User: The target is a peptidoglycan binding-like domain-containing protein from Actinomadura craniellae: MWQYILYADNNMLWSEVDCVFGGGTAAATRQWQRAEGLTADGVVGPNTRGRADNYLAANGTAVTYFGATGTLSFTRSSGAGYYYYNGIRITYNRSGGTLPGC
The starting antibody Fv is: VH: QVQLQETGGGLVQPGASMKLSCKASGFDIDDYNIYWVRQRPGQGLEWVAWIDAYDDTTDYNDKVKGRATITRDTSSNTAYLQMSSLTSEDTAVYYCARLGNDESYWGQGTTVTVSS VL: DIVLTQTPLTLPVSPGQRATISCRASQSLLRKNKNLLQWYQQKPGQPPKLLVYWGSNLLSGVPARFSGSGSGTDFTLTIHPVEPEDFATYFCQQSDDLSRTFGGGTKLEIK

In silico complex, binder last:
Amino acid sequence: MWQYILYADNNMLWSEVDCVFGGGTAAATRQWQRAEGLTADGVVGPNTRGRADNYLAANGTAVTYFGATGTLSFTRSSGAGYYYYNGIRITYNRSGGTLPGC
Amino acid sequence: QVQLQETGGGLVQPGASMKLSCKASGFDIDDYNIYWVRQRPGQGLEWVAWIDAYDDTTDYNDKVKGRATITRDTSSNTAYLQMSSLTSEDTAVYYCARLGNDESYWGQGTTVTVSS
Amino acid sequence: DIVLTQTPLTLPVSPGQRATISCRASQSLLRKNKNLLQWYQQKPGQPPKLLVYWGSNLLSGVPARFSGSGSGTDFTLTIHPVEPEDFATYFCQQSDDLSRTFGGGTKLEIK
Repeated sequence: MWQYILYADNNMLWSEVDCVFGGGTAAATRQWQRAEGLTADGVVGPNTRGRADNYLAANGTAVTYFGATGTLSFTRSSGAGYYYYNGIRITYNRSGGTLPGC
Repeated sequence: QVQLQETGGGLVQPGASMKLSCKASGFDIDDYNIYWVRQRPGQGLEWVAWIDAYDDTTDYNDKVKGRATITRDTSSNTAYLQMSSLTSEDTAVYYCARLGNDESYWGQGTTVTVSS
Repeated sequence: DIVLTQTPLTLPVSPGQRATISCRASQSLLRKNKNLLQWYQQKPGQPPKLLVYWGSNLLSGVPARFSGSGSGTDFTLTIHPVEPEDFATYFCQQSDDLSRTFGGGTKLEIK
């Protein structure tokens, strides 16, 4: 989910979305954080997640992220903290760490 | 349907402690940030505490920091607000809430009265 | 903390008239193309009810006589025409940080 948000907010090219939280993702995260007026530590902590959540709008079980360059639609699974993008199960539950894929 | 219900209000003496409960139904309480917001008699709304859904990080209004603790228990689907060293300034209706952008869910509130 | 200043504190109006409520933020709430400001209605003995999100987006089921406008630091809630059920207190709320502070409120009263 996080790399998709970085893409939707013009901090990452689609070709760069590899579902691995590495140095490129950390740099894109710092860029995102600076644009949002947050501390640019490259870590997806509570303030970063909370800011990103402020661009979400719910529609039943669907959740839409309203990015700078486009929108992304996800399905939230109740009780699991999971989202689905194009039928792929994704999570938003990593604090400052590597995402185990998208 | 999403519901929140606060309990644990009542009359308390100055210097005492209280523990308020917020029972959630229609959603899992560990999936959303939970807020406590209070309203003193004839006053506006004042945030008290929040707990982060993903890592349980917490923060508090400066007026209650050091004497307030927000927690949640996923097994009972309930959030809690504990406060100590209560004064008359803590007399209020206490709401728990799930606050989003286009979604807002509030309980009916529980009244805490700290006797003068 | 982000301070929201609402004016007026009390707004007397007659049904059928226009009500205009202002909220000023201590910092810009504009992020990308979204204003991180909400409007709530509260009636006595009830919790707050969300009316407007992102400064100008009307929540589903809220009557079209309500509208939000403004950007950055200056925001307005307009009610036209005012109906008898609209007499209540109105709050703005910021969501630019996790504290989600509220304005002091504007009490809409029958004139």
How does it sit?

Reply: Numbering is sequential along each chain; binder residues carry VH or VL, and unlabelled residues are the target's. VH CDR3 and the VL loops surround the target's Asp53 to Ala58 stretch. VH Asp52 and Asp55 pair with Arg49, VL Asp96 with Arg51, and VL Lys32 with Asp9 and Glu36. All structures and outcomes here are computed and await experimental testing. The best design so far serves as the template.

User: VH Asp55 pairs with Arg49, VH Asp102 contacts Ala57 and Ala58, and VL Arg31 touches Arg51 and Tyr55. Are VH D55N, VH D102G and VL R31I a predicted improvement?

Reply: No, a large step backward, with no reliable pose. Losing a salt bridge may contribute.

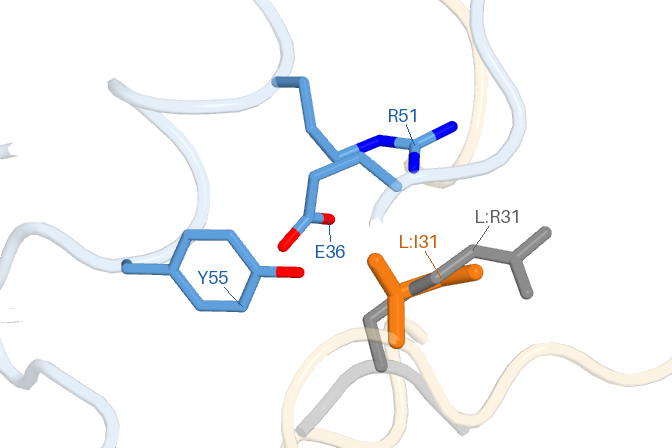
VL R31I overlaid on the template's pose near Glu36, Arg51 and Tyr55, with the old side chain gray, the new orange and the target blue. In every panel, a dashed line is a polar contact in that particular model; some don't hold up in repeat predictions, and the text doesn't count them.

User: VL Lys32 holds Asp9 and Glu36; VL Trp54 spans Asn54 to Ala57 and Phe66. What happens with VL K32W and W54F?

Reply: Predicted binding gets much weaker, and placement is uncertain. Tryptophan cannot replace lysine's charge, and phenylalanine lacks the indole's hydrogen-bond donor.

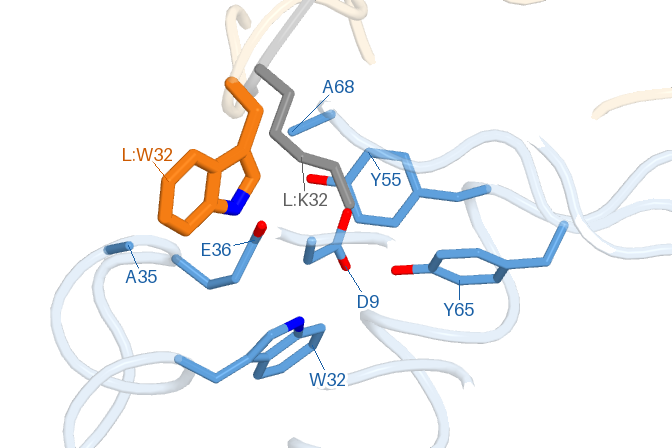
VL K32W overlaid on the template's pose near Asp9, Glu36 and Tyr55.

User: VH Tyr32 rests on Arg76, and VH Asp102 hydrogen-bonds to Ala58's backbone. Do VH Y32E and D102N undermine the template?

Reply: No, they build on it in the predictions, giving a new template. VH Glu32 touches Gly81, while VH Asn102 keeps the backbone bond, which apparently needs no charge. The contacts don't clearly explain the gain.

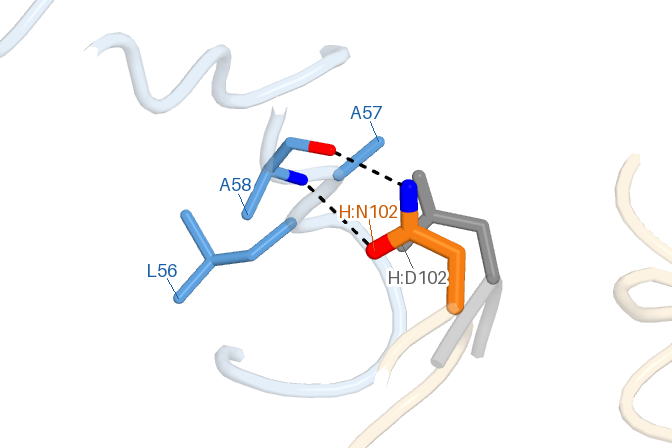
VH D102N beside Leu56, Ala57 and Ala58.

User: VH Asp31 touches Gly81, VH Asp52 pairs with Arg49, and VL Ser95's backbone bonds to Asn54. Would VH D31G, VH D52K and VL S95T give a better binder?

Reply: No, a far worse one is predicted, without a dependable pose. Lysine facing Arg49 plausibly turns attraction into repulsion.

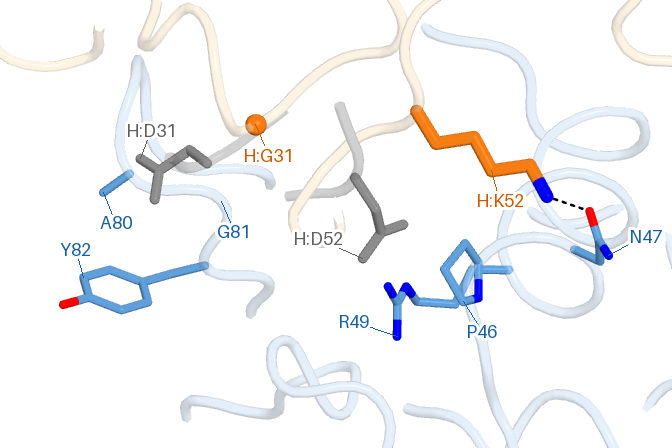
VH D52K and D31G with Pro46, Arg49 and Gly81.

User: VL Asp96 pairs with Arg51; VL Leu98 covers Pro46 and Asn47. Do VL D96T and L98G lose affinity?

Reply: Yes, predicted affinity drops sharply, and no convincing pose emerges. Removing both a charge pair and hydrophobic cover probably loosens this edge.

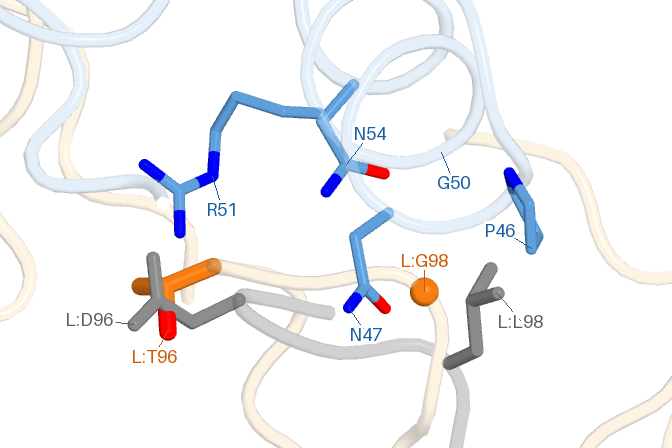
VL D96T and L98G near Pro46, Asn47 and Arg51.

User: VH Phe27 grazes Gly79 and Ala80; VL Lys34 lies on Tyr55 and Phe66. Where does a design with VH F27L and VL K34N stand?

Reply: Behind the template in predicted binding. VH Leu27 makes no lasting contact, and VL Asn34 only brushes Phe66, perhaps being too short to cover the rings.

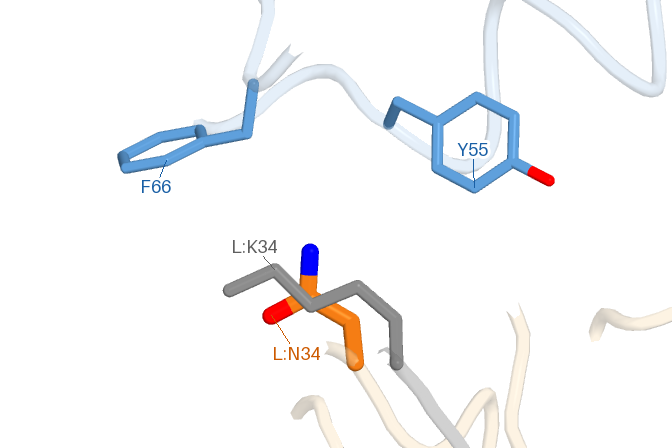
VL K34N beside Tyr55 and Phe66.

User: VL Lys32 pairs with Asp9 and Glu36, and VL Ser95 bonds to Asn54. Are VL K32M and S95E an improvement?

Reply: No, a major predicted setback, with the pose unresolved. Methionine has lysine's reach without the charge those acids likely need.

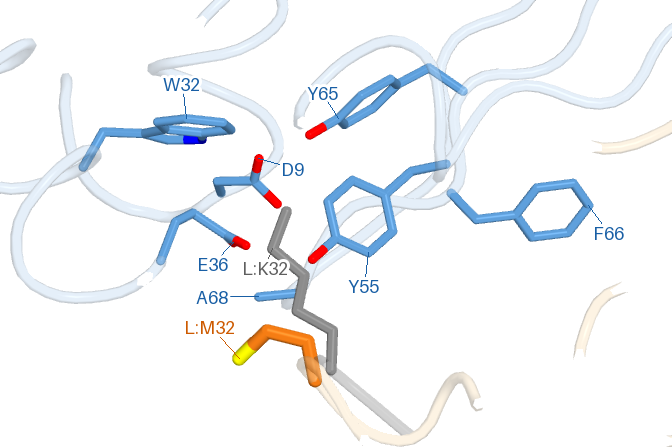
VL K32M overlaid on the template's pose near Asp9, Glu36 and Tyr65.

User: VH Glu32 touches Gly81; VL Arg31 bonds to Glu36's backbone and lies against Arg51 and Tyr55. What happens with VH E32Y and VL R31E?

Reply: Modelled binding weakens greatly, leaving no trustworthy pose. Although glutamate could complement Arg51, it cannot donate that hydrogen bond and may repel Glu36.

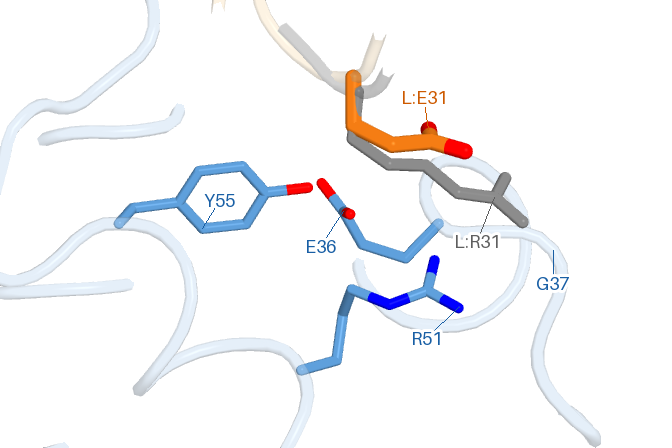
VL R31E with Glu36, Arg51 and Tyr55.

User: VH Asn101 bonds to the backbone of Asp53, Asn54 and Leu56. Does VH N101E, together with VL R31E at Glu36, undermine the template?

Reply: Yes, severely in the predictions, and the placement is doubtful. Both substitutions put negative charge near target acids, so either could be responsible.

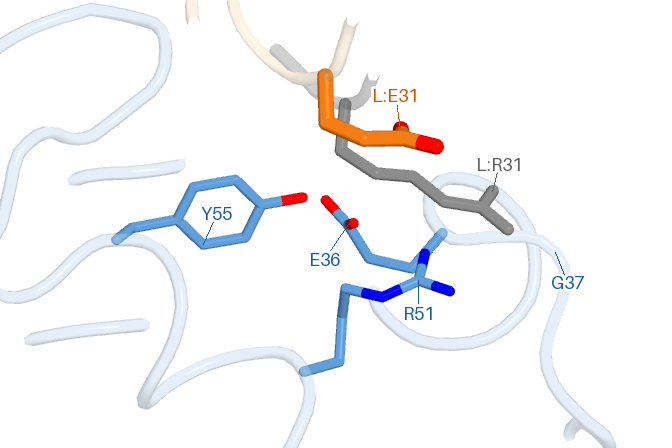
VL R31E near Glu36, Gly37, Arg51 and Tyr55.

User: VH Phe27 skims Gly79, VH Glu103 now pairs with Arg76, and VL Trp54 covers Tyr55 and Phe66. Would VH F27L, VH E103V and VL W54V bind better?

Reply: No, far worse by prediction, with no settled pose. The valines give up a salt bridge and a broad aromatic surface, both plausible costs.

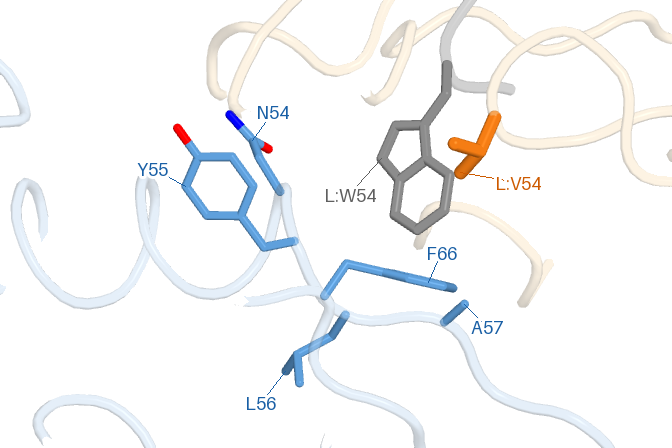
VL W54V with Asn54, Tyr55, Ala57 and Phe66.

User: VH Gly26 grazes Ser78 and Gly79, VH Asp55 pairs with Arg49, and VH Asn101 grips target backbone. Do VH G26N, D55S and N101R lose affinity?

Reply: Yes, predicted affinity falls. VH Asn26 stays peripheral, and VH Ser55 loses the salt bridge. VH Arg101 reaches Asp53 and Tyr83 but abandons the backbone bonds and approaches the like-charged Arg76, apparently a poor trade.

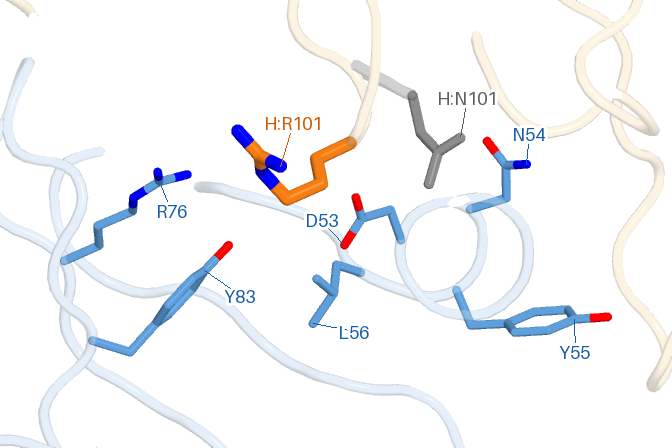
VH N101R among Asp53, Leu56, Arg76 and Tyr83.

User: VH Asp31 touches Gly81; VL Lys32 holds Asp9, Glu36 and Tyr65. Where do VH D31G and VL K32R leave the design?

Reply: Ahead in predicted binding, so it becomes the template. VH Gly31 hardly reaches Gly81. VL Arg32 keeps both salt bridges and trades the Tyr65 bond for one to Phe66's backbone. Its broader charged group may suit this site, though neither substitution is isolated.

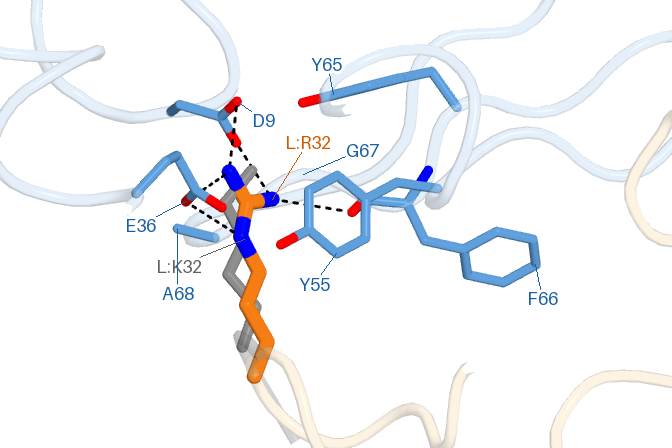
VL K32R with Asp9, Glu36, Tyr55 and Phe66.

User: VH Asp52 pairs with Arg49, VH Asn101 bonds to target backbone, and VL Leu36 touches Asn54. Are VH D52Y, VH N101S and VL L36F an improvement?

Reply: No, they are predicted to be roughly equal, so the template stays. VH Ser101 preserves the backbone bonds, VH Tyr52 lies along Gly45, Pro46 and Arg49, and VL Phe36 adds Arg51 and Tyr55. Extra packing may offset losing both salt bridges to Arg49.

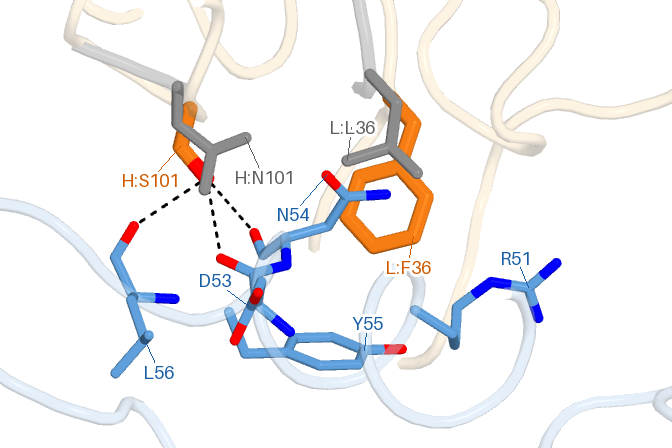
VH N101S and VL L36F along Arg51 and Asp53 to Leu56.

User: VH Asp52 meets Pro46 and Arg49; VL Trp54 bonds to Asn54's backbone. What happens with VH D52E and VL W54I?

Reply: Computed binding gets much weaker, with no credible pose. Glutamate preserves the charge, so losing the indole is the likelier cause, though extra length could matter too.

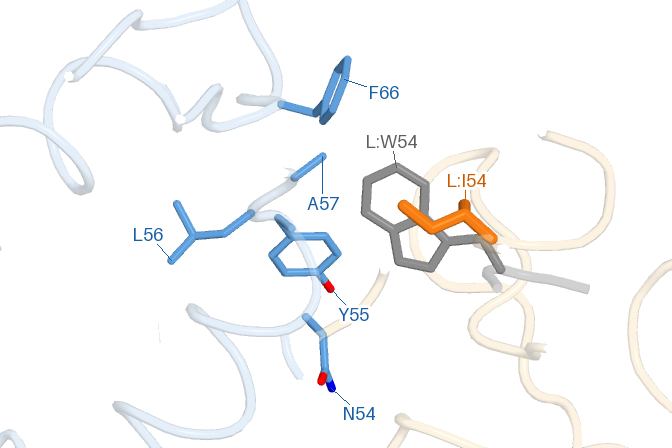
VL W54I beside Asn54, Tyr55, Ala57 and Phe66.

User: VH Asp28 brushes Tyr82, VH Asp52 pairs with Arg49, and VH Asn102 bonds to Ala58. Do VH D28F, D52M and N102Y undermine the template?

Reply: Yes, heavily by prediction, and the pose is unclear. Tyrosine may crowd the backbone contact, while methionine forfeits a salt bridge.

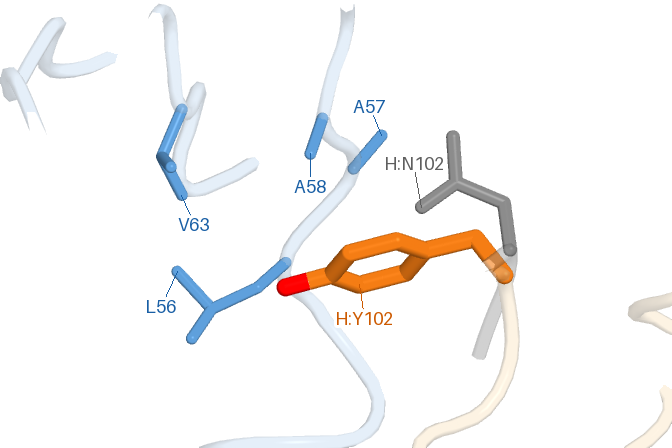
VH N102Y near Leu56, Ala57, Ala58 and Val63.

User: VH Gly31 grazes Gly81, VL Leu36 touches Asn54, and VL Ser95 bonds to it through backbone alone. Would VH G31D, VL L36F and VL S95H give a better binder?

Reply: Yes, a better one is predicted, and all three carry forward. VH Asp31 contacts Gly81 and Tyr82, VL Phe36 spans Arg51, Asn54 and Tyr55, and VL His95 adds packing and another hydrogen bond to Asn54. Enclosing Asn54 more fully probably helps, although VH Asn101 loses its Asp53 bond.

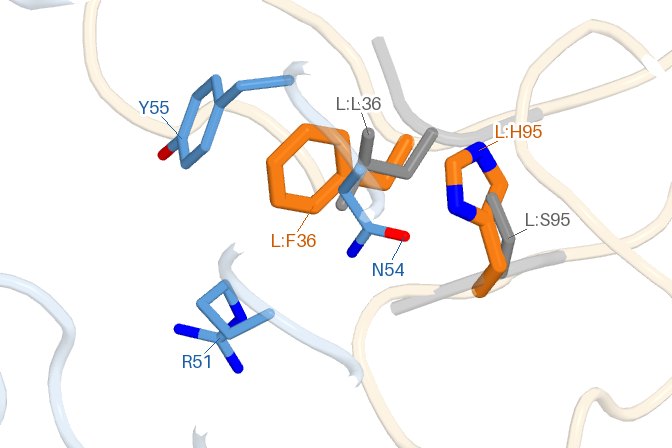
VL L36F and S95H around Arg51, Asn54 and Tyr55.

User: Which design is best overall?

Reply: That one, predicted to bind far better than the start, with a confidently modelled interface. It carries VH Y32E and D102N, plus VL K32R, L36F and S95H: VH: QVQLQETGGGLVQPGASMKLSCKASGFDIDDENIYWVRQRPGQGLEWVAWIDAYDDTTDYNDKVKGRATITRDTSSNTAYLQMSSLTSEDTAVYYCARLGNNESYWGQGTTVTVSS VL: DIVLTQTPLTLPVSPGQRATISCRASQSLLRRNKNFLQWYQQKPGQPPKLLVYWGSNLLSGVPARFSGSGSGTDFTLTIHPVEPEDFATYFCQQHDDLSRTFGGGTKLEIK

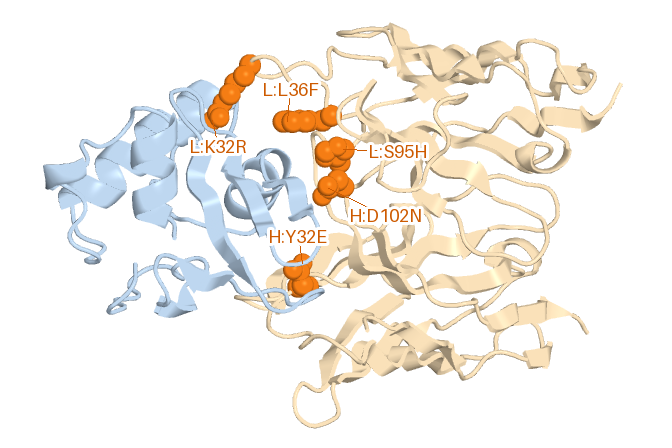
The whole final complex, target pale blue and binder pale orange, with side chains that differ from the start as orange spheres.

User: What does this target want from a binder?

Reply: The predictions favor small polar residues at VH 101 and 102, bonding to the target backbone between Asn54 and Ala58, with VL Trp54, Phe36 and His95 around Asn54 and Tyr55. They favor positive charge at VL 32 for Asp9 and Glu36, and acids at VH 52 and 55, VH 103 and VL 96 for Arg49, Arg76 and Arg51 respectively, although one design tolerates VH Tyr52. VL Arg31, Lys34 and Leu98 appear worth keeping.

They disfavor neutralizing VL 32, shrinking VL Trp54, putting an acid at VL 31 or lysine at VH 52, and placing long or bulky side chains at VH 101 and 102. Every design combines substitutions, so these individual preferences remain inferences.